Substitutions in a minibinder against an acyl-CoA thioesterase

The target is an acyl-CoA thioesterase from Acidobacteriota.

Target sequence: MNGMTGTAVNAVGGEVPASEIEVEVRYKETDQMGVVHHSNYLVWFELARTHHCRVAGMAYRKIEDEGYWLMVTGVQLKYRGGARYGDRVRVVCWLDRLKSRAMSFGYRVEVDERVLVEGRTDHVWVDKASGNHCRMPEVVVPIFRSMEGQKQA

Starting binder sequence: MPEIDLKKYSLPSLSGVKDILDEVLKRELGRKFTQKELEGYTVTLPLYFNEKSKGKYLVKLKIEKEKKS

The two are predicted to dock like this:
Amino acid sequence: MNGMTGTAVNAVGGEVPASEIEVEVRYKETDQMGVVHHSNYLVWFELARTHHCRVAGMAYRKIEDEGYWLMVTGVQLKYRGGARYGDRVRVVCWLDRLKSRAMSFGYRVEVDERVLVEGRTDHVWVDKASGNHCRMPEVVVPIFRSMEGQKQA
Amino acid sequence: MPEIDLKKYSLPSLSGVKDILDEVLKRELGRKFTQKELEGYTVTLPLYFNEKSKGKYLVKLKIEKEKKS
């Protein structure tokens, strides 16, 4: 129950677990009109993804301790509206696609039941020692597979 | 295609990508974009790794009018 509070539909039409965080918009995150700066959503995506991994049973730092990076290879943001100073913002996160060497997270930013921004972040695995792309480390496979809506192990 | 010195940024971090997005958007239009100017659009920023330059990426920003995805 804690952490995975809902579901989302992933890139291939599958229903997957979703988590959410709530952030309160800070003044410094807004422009002179009180509207959240368009790129600040990436900071919130990072918070939401970190939370999603944690509730799935993996501290994100553990990946780096094992000698790997999950390197960003792209982002996509679809802007439908803007959050404003003082809003209570829900950021929903899910695993959107999982491959042996890559993955994507999906995001949805909501205020008062309105979807303001939708996002996707794309990542590849990198072995820190070699600097090369690599396969997903075996130690984290069960955790990421659980984000696909399959039973763990 | 603009080159960005990615050694200035943390690419495991979306905060680092935020800085890249801000820089690329500013370069494309010569000024900061506002949130209102982007409403109704999809912004896509792929990050291409150039192995020969080690830490430089060829960045291709796409801004497209929103359509069903």
């Amino acid at each position: 129950m804690n952490g995975m509070t809902g579901t989302a539909v992933n890139a291939v039409g599958g229903e997957v677990p979703a988590s959410e965080i709530e952030v309160e918009v800070r003044y410094k995150e807004t422009d002179q009109m009180g509207v959240v700066h368009h790129s600040n959503y990436l900071v919130w995506f990072e918070l939401a993804r970190t939370h999603h991994c944690r509730v799935a049973g993996m501290a994100y730092r553990k990946i780096e301790d094992e000698g790997y990076w999950l390197m960003v290879t792209g982002v996509q943001l679809k802007y439908r509206g803007g959050a404003r100073y003082g809003d209570r913002v829900r950021v929903v996160c899910w695993l959107d696609r999982l491959k042996s060497r890559a993955m994507s997270f999906g995001y949805r930013v909501e205020v008062d039941e309105r979807v303001l921004v939708e996002g996707r972040t794309d990542h590849v695995w990198v072995d820190k020692a070699s600097g090369n792309h690599c396969r997903m480390p075996e130690v984290v496979v069960p955790i990421f597979r659980s984000m696909e809506g399959q039973k763990q192990a | 295609m603009p080159e960005i010195d990615l050694k200035k940024y943390s690419l495991p971090s979306l905060s680092g990508v935020k800085d890249i997005l801000d820089e690329v958007l500013k370069r494309e239009l010569g000024r900061k974009f506002t949130q209102k100017e982007l409403e109704g659009y999809t912004v896509t920023l792929p990050l291409y790794f150039n192995e020969k330059s080690k830490g430089k990426y060829l960045v291709k920003l796409k801004i497209e009018k929103e359509k069903k995805s």

All structures and binding effects here are computed rather than measured, so they may be mistaken.

1. Would you expect L14M to destabilise the complex? No, its predicted stability stays about the same. Leu14, in the binder's helix, rests against target Leu42, Phe45, Glu46, Val72 and Thr121. Methionine gives up Phe45 and Thr121, but its flexible, nonpolar chain seems an adequate replacement. The starting design remains the baseline, the best design so far.

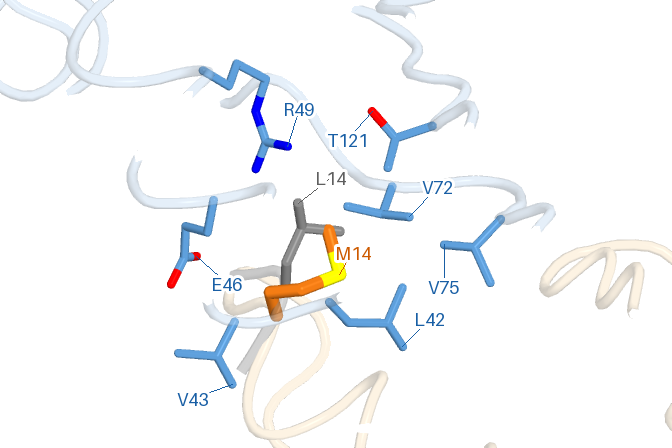
L14M near target Leu42, Glu46 and Val72, with the old side chain gray, the new one orange and target residues blue. In every panel, a dashed line is a polar contact in that particular model; only those that persist from model to model count as bonds in the text.

2. Does P12G+K18H+V43I bring stronger binding than the baseline's? No, predicted binding weakens. In a binder loop, Pro12 lies against target Trp69 and Met71, whereas glycine only grazes that patch, a plausible cause. The binder's His18 loses target Asn40 but hydrogen-bonds to Ser39, and its Ile43 keeps valine's contacts.

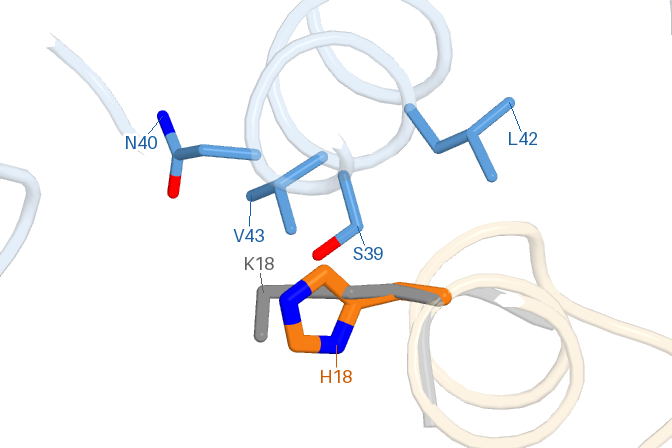
K18H beside target Ser39, Asn40, Leu42 and Val43.

3. What is the binding outcome of F33L+L47I? A predicted improvement, which becomes the baseline. Binder loop residue Phe33 hardly reaches target His38, while Leu33 makes a backbone hydrogen bond to it. Binder Asp22 also gains a bond to target His37. Ile47 loses target Val72 but stays paired with Thr73, and its β-branched shape suits a strand. Either substitution could be responsible.

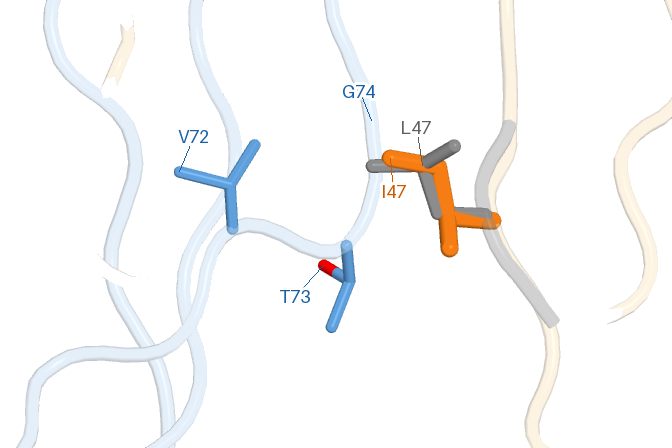
L47I beside target Val72, Thr73 and Gly74.

4. Does the Q35H+G55D variant hold the target more tightly? Seemingly not; its predicted grip loosens greatly. Binder loop residue Gln35 hydrogen-bonds to target Gly81 in the baseline, while Gly55 has no lasting contact. The variant cannot be placed reliably, so its contacts are unknown. Perhaps the loop at 55 needs a backbone shape that glycine adopts more easily.

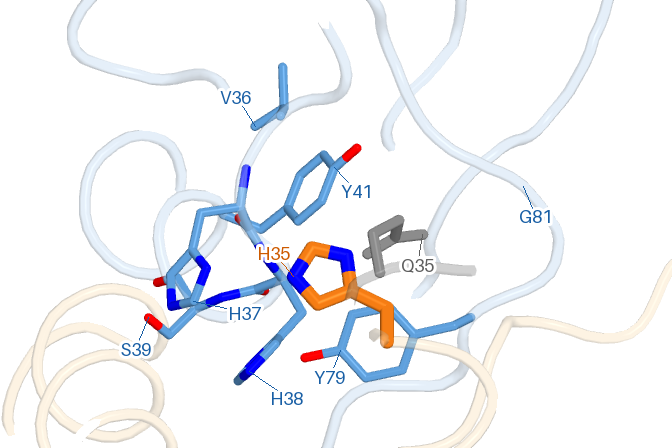
Q35H, with the variant laid onto the earlier design's pose, near target His38, Tyr79 and Gly81.

5. Is L45N+I47T bad news for binding? Yes, predicted binding suffers badly. Both binder strand positions keep their backbone bonds, to target Val75 and Thr73 respectively, though hydrogen bonds elsewhere to Glu46, Gln76 and Gly82 disappear. Polar side chains are costly to bury, so they may unsettle a strand that relies on nonpolar packing.

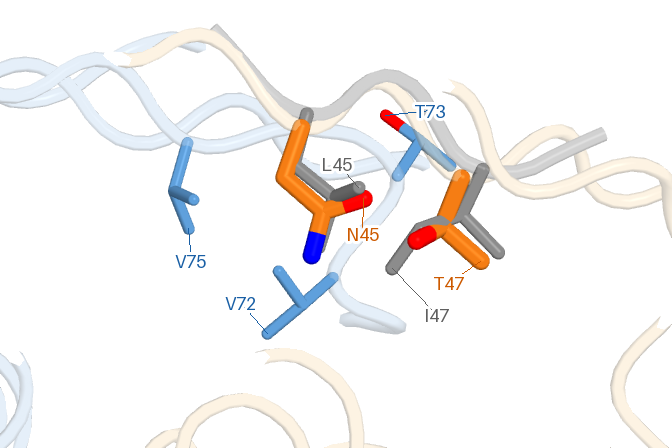
L45N+I47T beside target Val72, Thr73 and Val75.

6. Does V17L+Q35H+P46D hurt or help binding? Neither, by prediction, so the baseline stands. The binder's Leu17 adds target Leu42, its His35 adds Tyr41 and Tyr79, and its strand position 46 remains peripheral. Meanwhile binder Leu11 loses target Met71 and its backbone bond to Val72, so gains and losses may cancel.

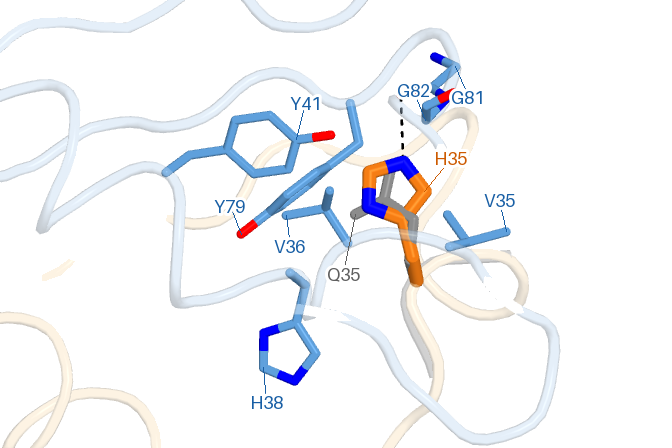
Q35H beside target Val35, Tyr41, Tyr79 and Gly82.

7. Would you expect Q35H alone to destabilise the complex? No, computed stability is much the same, and the baseline is kept. The histidine ring adds packing against target Tyr41 and Tyr79, while binder Glu39 loses its bond to target Gly82. This tolerance points to G55D, alone or in combination, as the trouble in step 4.

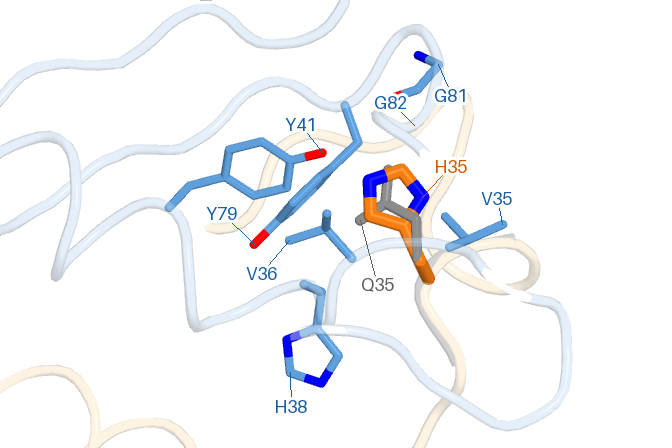
Q35H beside target His38, Tyr41, Tyr79 and Gly81.

8. Does P2I+Q35H+Y57V bring stronger binding than the baseline's? Yes, stronger binding is predicted, and all three carry forward. Binder His35 again meets the target's tyrosines, but was neutral alone. Ile2 and Val57, in the binder's first and third strands, make no lasting target contact. These β-branched residues may steady the fold, though the contacts do not establish why the set helps.

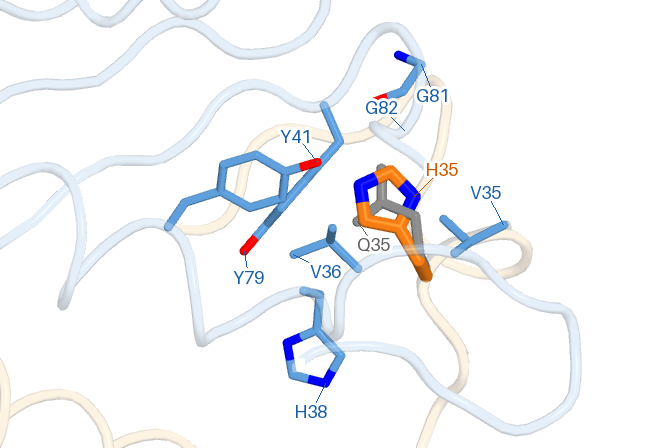
Q35H among target Val35, Tyr41, Tyr79 and Gly81.

9. What is the binding outcome of V17L+K36A? A predicted reduction. Val17, in the binder's helix, touches target Val72 and Val75, while leucine keeps only Val72. Binder Leu11 and Leu14 both lose target Val72, which suggests crowding. Binder loop position 36 stays off the target, but an indirect cost of alanine cannot be excluded.

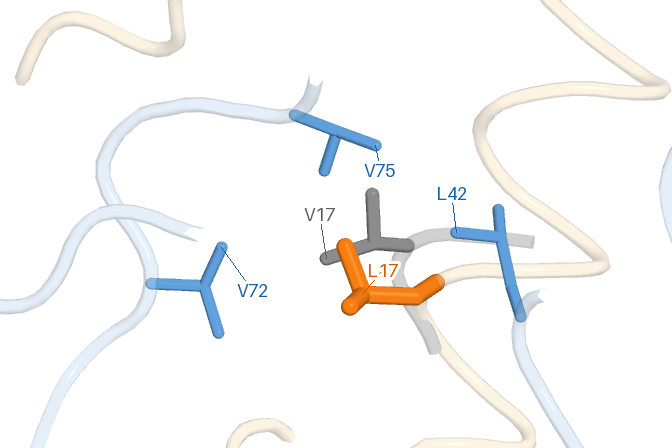
V17L beside target Leu42, Val72 and Val75.

10. Does the Y9F variant hold the target more tightly? Seemingly not; its modelled grip stays similar, and it is set aside. This binder loop position has no persistent target contact with either ring, so the hydroxyl appears dispensable.

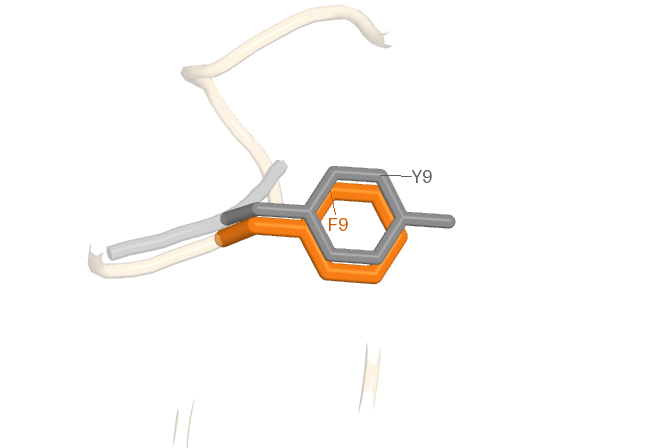
Y9F, with no target residue close enough to draw.

11. Is I47S bad news for binding? Yes, binding is expected to suffer. Binder Ile47 sits against target Val72 and Thr73 and pairs with the Thr73 backbone. Small, polar serine merely brushes Thr73 and loses that pairing, suggesting that side-chain bulk helps hold the strand in place.

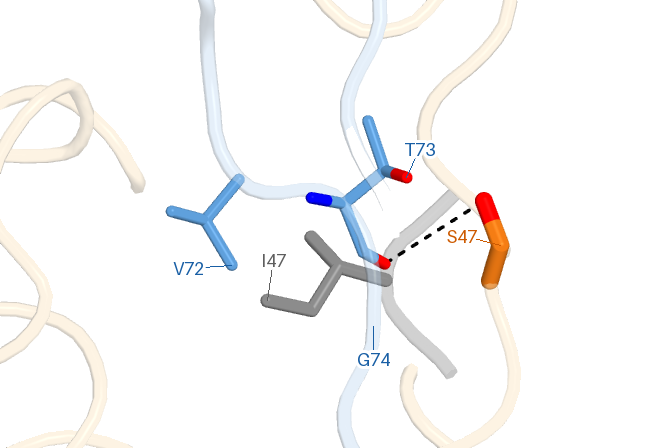
I47S beside target Val72, Thr73 and Gly74.

12. Does P12K hurt or help binding? It is predicted to help, and joins the baseline. Binder Lys12 lies against target Trp69 and Met71 as proline does, so no new contact explains the gain. Lysine's long hydrocarbon stem may cover this nonpolar patch while freeing the loop from proline's constraint.

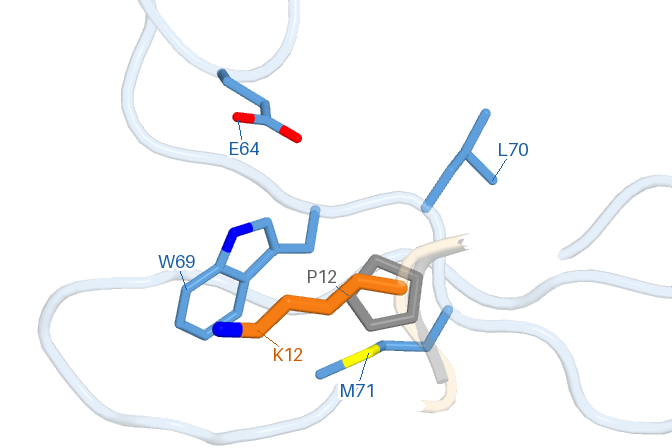
P12K near target Glu64, Trp69 and Met71.

13. Would you expect S15T+H35Q+I47F to destabilise the complex? No, predicted stability holds level, and the baseline is unchanged. In the binder's helix, Thr15 preserves serine's hydroxyl and the bond to target Glu46. Binder Gln35 loses the target's tyrosines, while Phe47 keeps isoleucine's contacts and adds target Gly74. Another large nonpolar residue thus seems acceptable at 47.

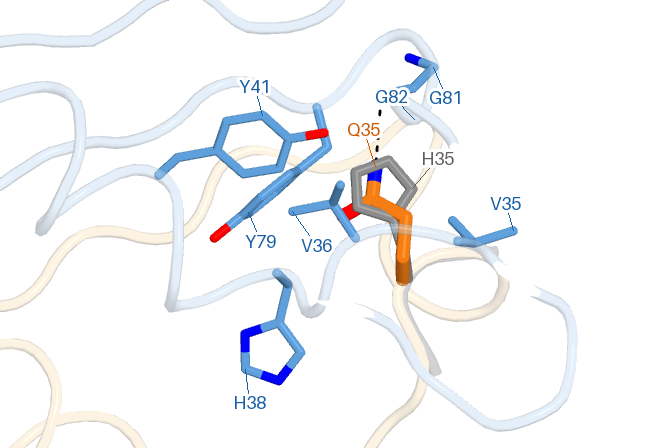
H35Q beside target Val35, Tyr41, Tyr79 and Gly81.

14. Does K12I+L14I+V43I bring stronger binding than the baseline's? No, computed binding weakens. The binder's Ile12 loses target Met71, its Ile14 loses Phe45, Val72 and Thr121, and its Ile43 keeps valine's contacts. Branching close to the backbone may shorten the reach at 12 and 14, but no substitution is isolated.

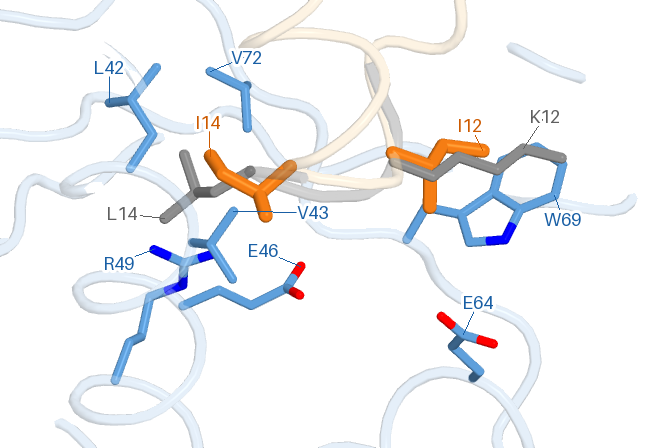
K12I+L14I near target Leu42, Glu46, Trp69 and Val72.

15. What is the binding outcome of K26E+N50D? No meaningful shift is predicted, and neither is kept. Binder positions 26, in the helix, and 50, in a loop, make no lasting target contact before or after, which probably explains why the added negative charge matters little.

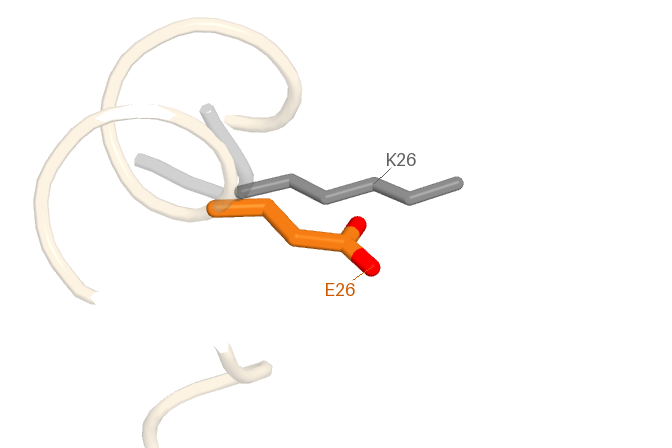
K26E, with no target residue near enough to show.

16. Does the V17L variant hold the target more tightly? Seemingly not; its predicted grip is similar, so valine stays. Binder Leu17 keeps target Val72 and Val75 and adds Leu42, but binder Leu14 loses Leu42 and Val72, as though the two compete for space. The decline in step 9 may therefore depend on K36A or on that earlier baseline.

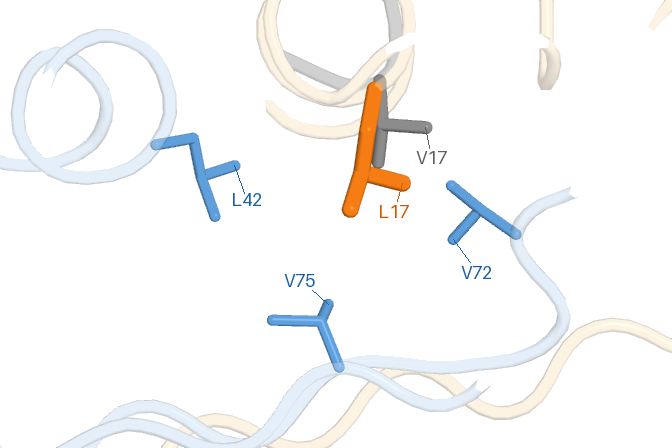
V17L among target Leu42, Val72 and Val75.

17. Is K12G+V17I+L38F bad news for binding? Yes, modelled binding suffers. Binder Ile17 retains target Val72 and Val75, and loop residue Phe38 retains target His38 and Tyr79. Binder Gly12, however, gives up the packing on Trp69 and Met71. As in step 2, glycine is the likely culprit, although it is not tested alone.

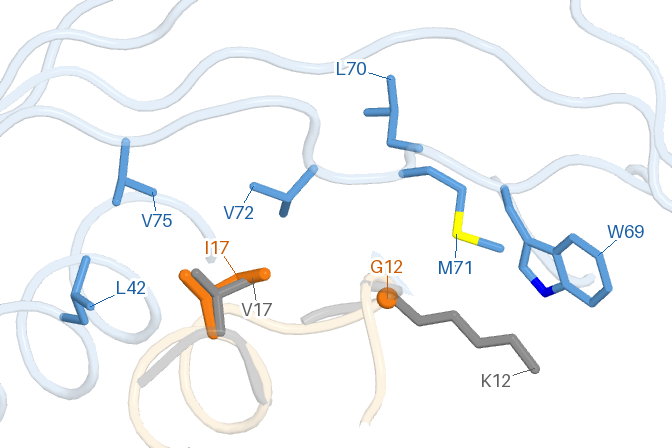
K12G+V17I near target Trp69, Met71, Val72 and Val75.

18. Does H35Q hurt or help binding? Neither, in the prediction, so histidine stays. Glutamine loses target Tyr41 and Tyr79 and the bonds to the Val36 and Gly82 backbones, but keeps the bond to Gly81. Binder Glu39 picks up a bond to target Gly82, perhaps compensating.

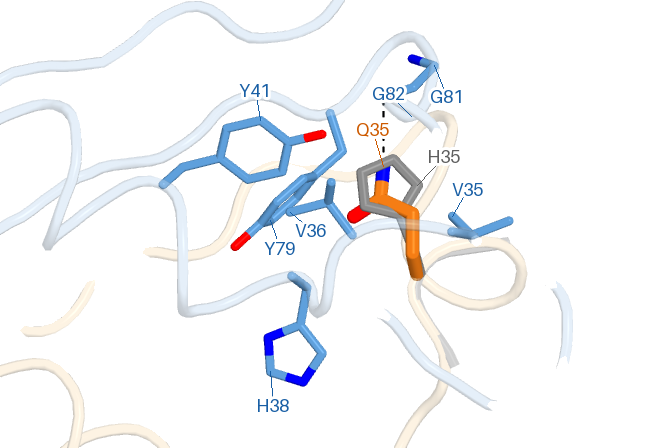
H35Q beside target Val36, Tyr41, Tyr79, Gly81 and Gly82.

The best design comes from step 12, carries P2I+P12K+F33L+Q35H+L47I+Y57V, and is predicted to bind far better than the start.

Final binder sequence: MIEIDLKKYSLKSLSGVKDILDEVLKRELGRKLTHKELEGYTVTLPIYFNEKSKGKVLVKLKIEKEKKS

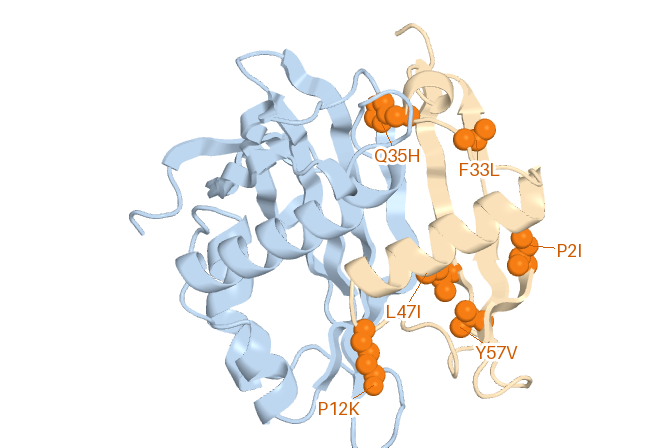
The final complex, with the target pale blue, the binder pale orange and side chains that differ from the start as orange spheres.

The predictions favor a binder whose strand from Gly40 to Ile47 pairs with the backbone of target Tyr79, Leu77, Val75 and Thr73, with sizeable nonpolar side chains at binder positions 45 and 47. In the binder's helix, they favor leucine or methionine at 14, facing target Leu42 and Val72, and an aliphatic residue at 17, where valine is enough. Binder Lys18 lies along the target's helix, while Ser15 and Asp22 supply hydrogen bonds to target Glu46, His37 and Ser39.

In the binder's loops, the predictions favor lysine at 12 over target Trp69 and Met71, and accept histidine or glutamine at 35 to bond with target Gly81. Binder Glu66 adds a modelled salt bridge to target Arg80. The binder's Ile2, Leu33 and Val57 are supported only as parts of combinations. Serine at 47 is disfavored on its own. Combined substitutions also argue against glycine at 12, isoleucine at both 12 and 14, polar residues at both 45 and 47, and aspartate at 55.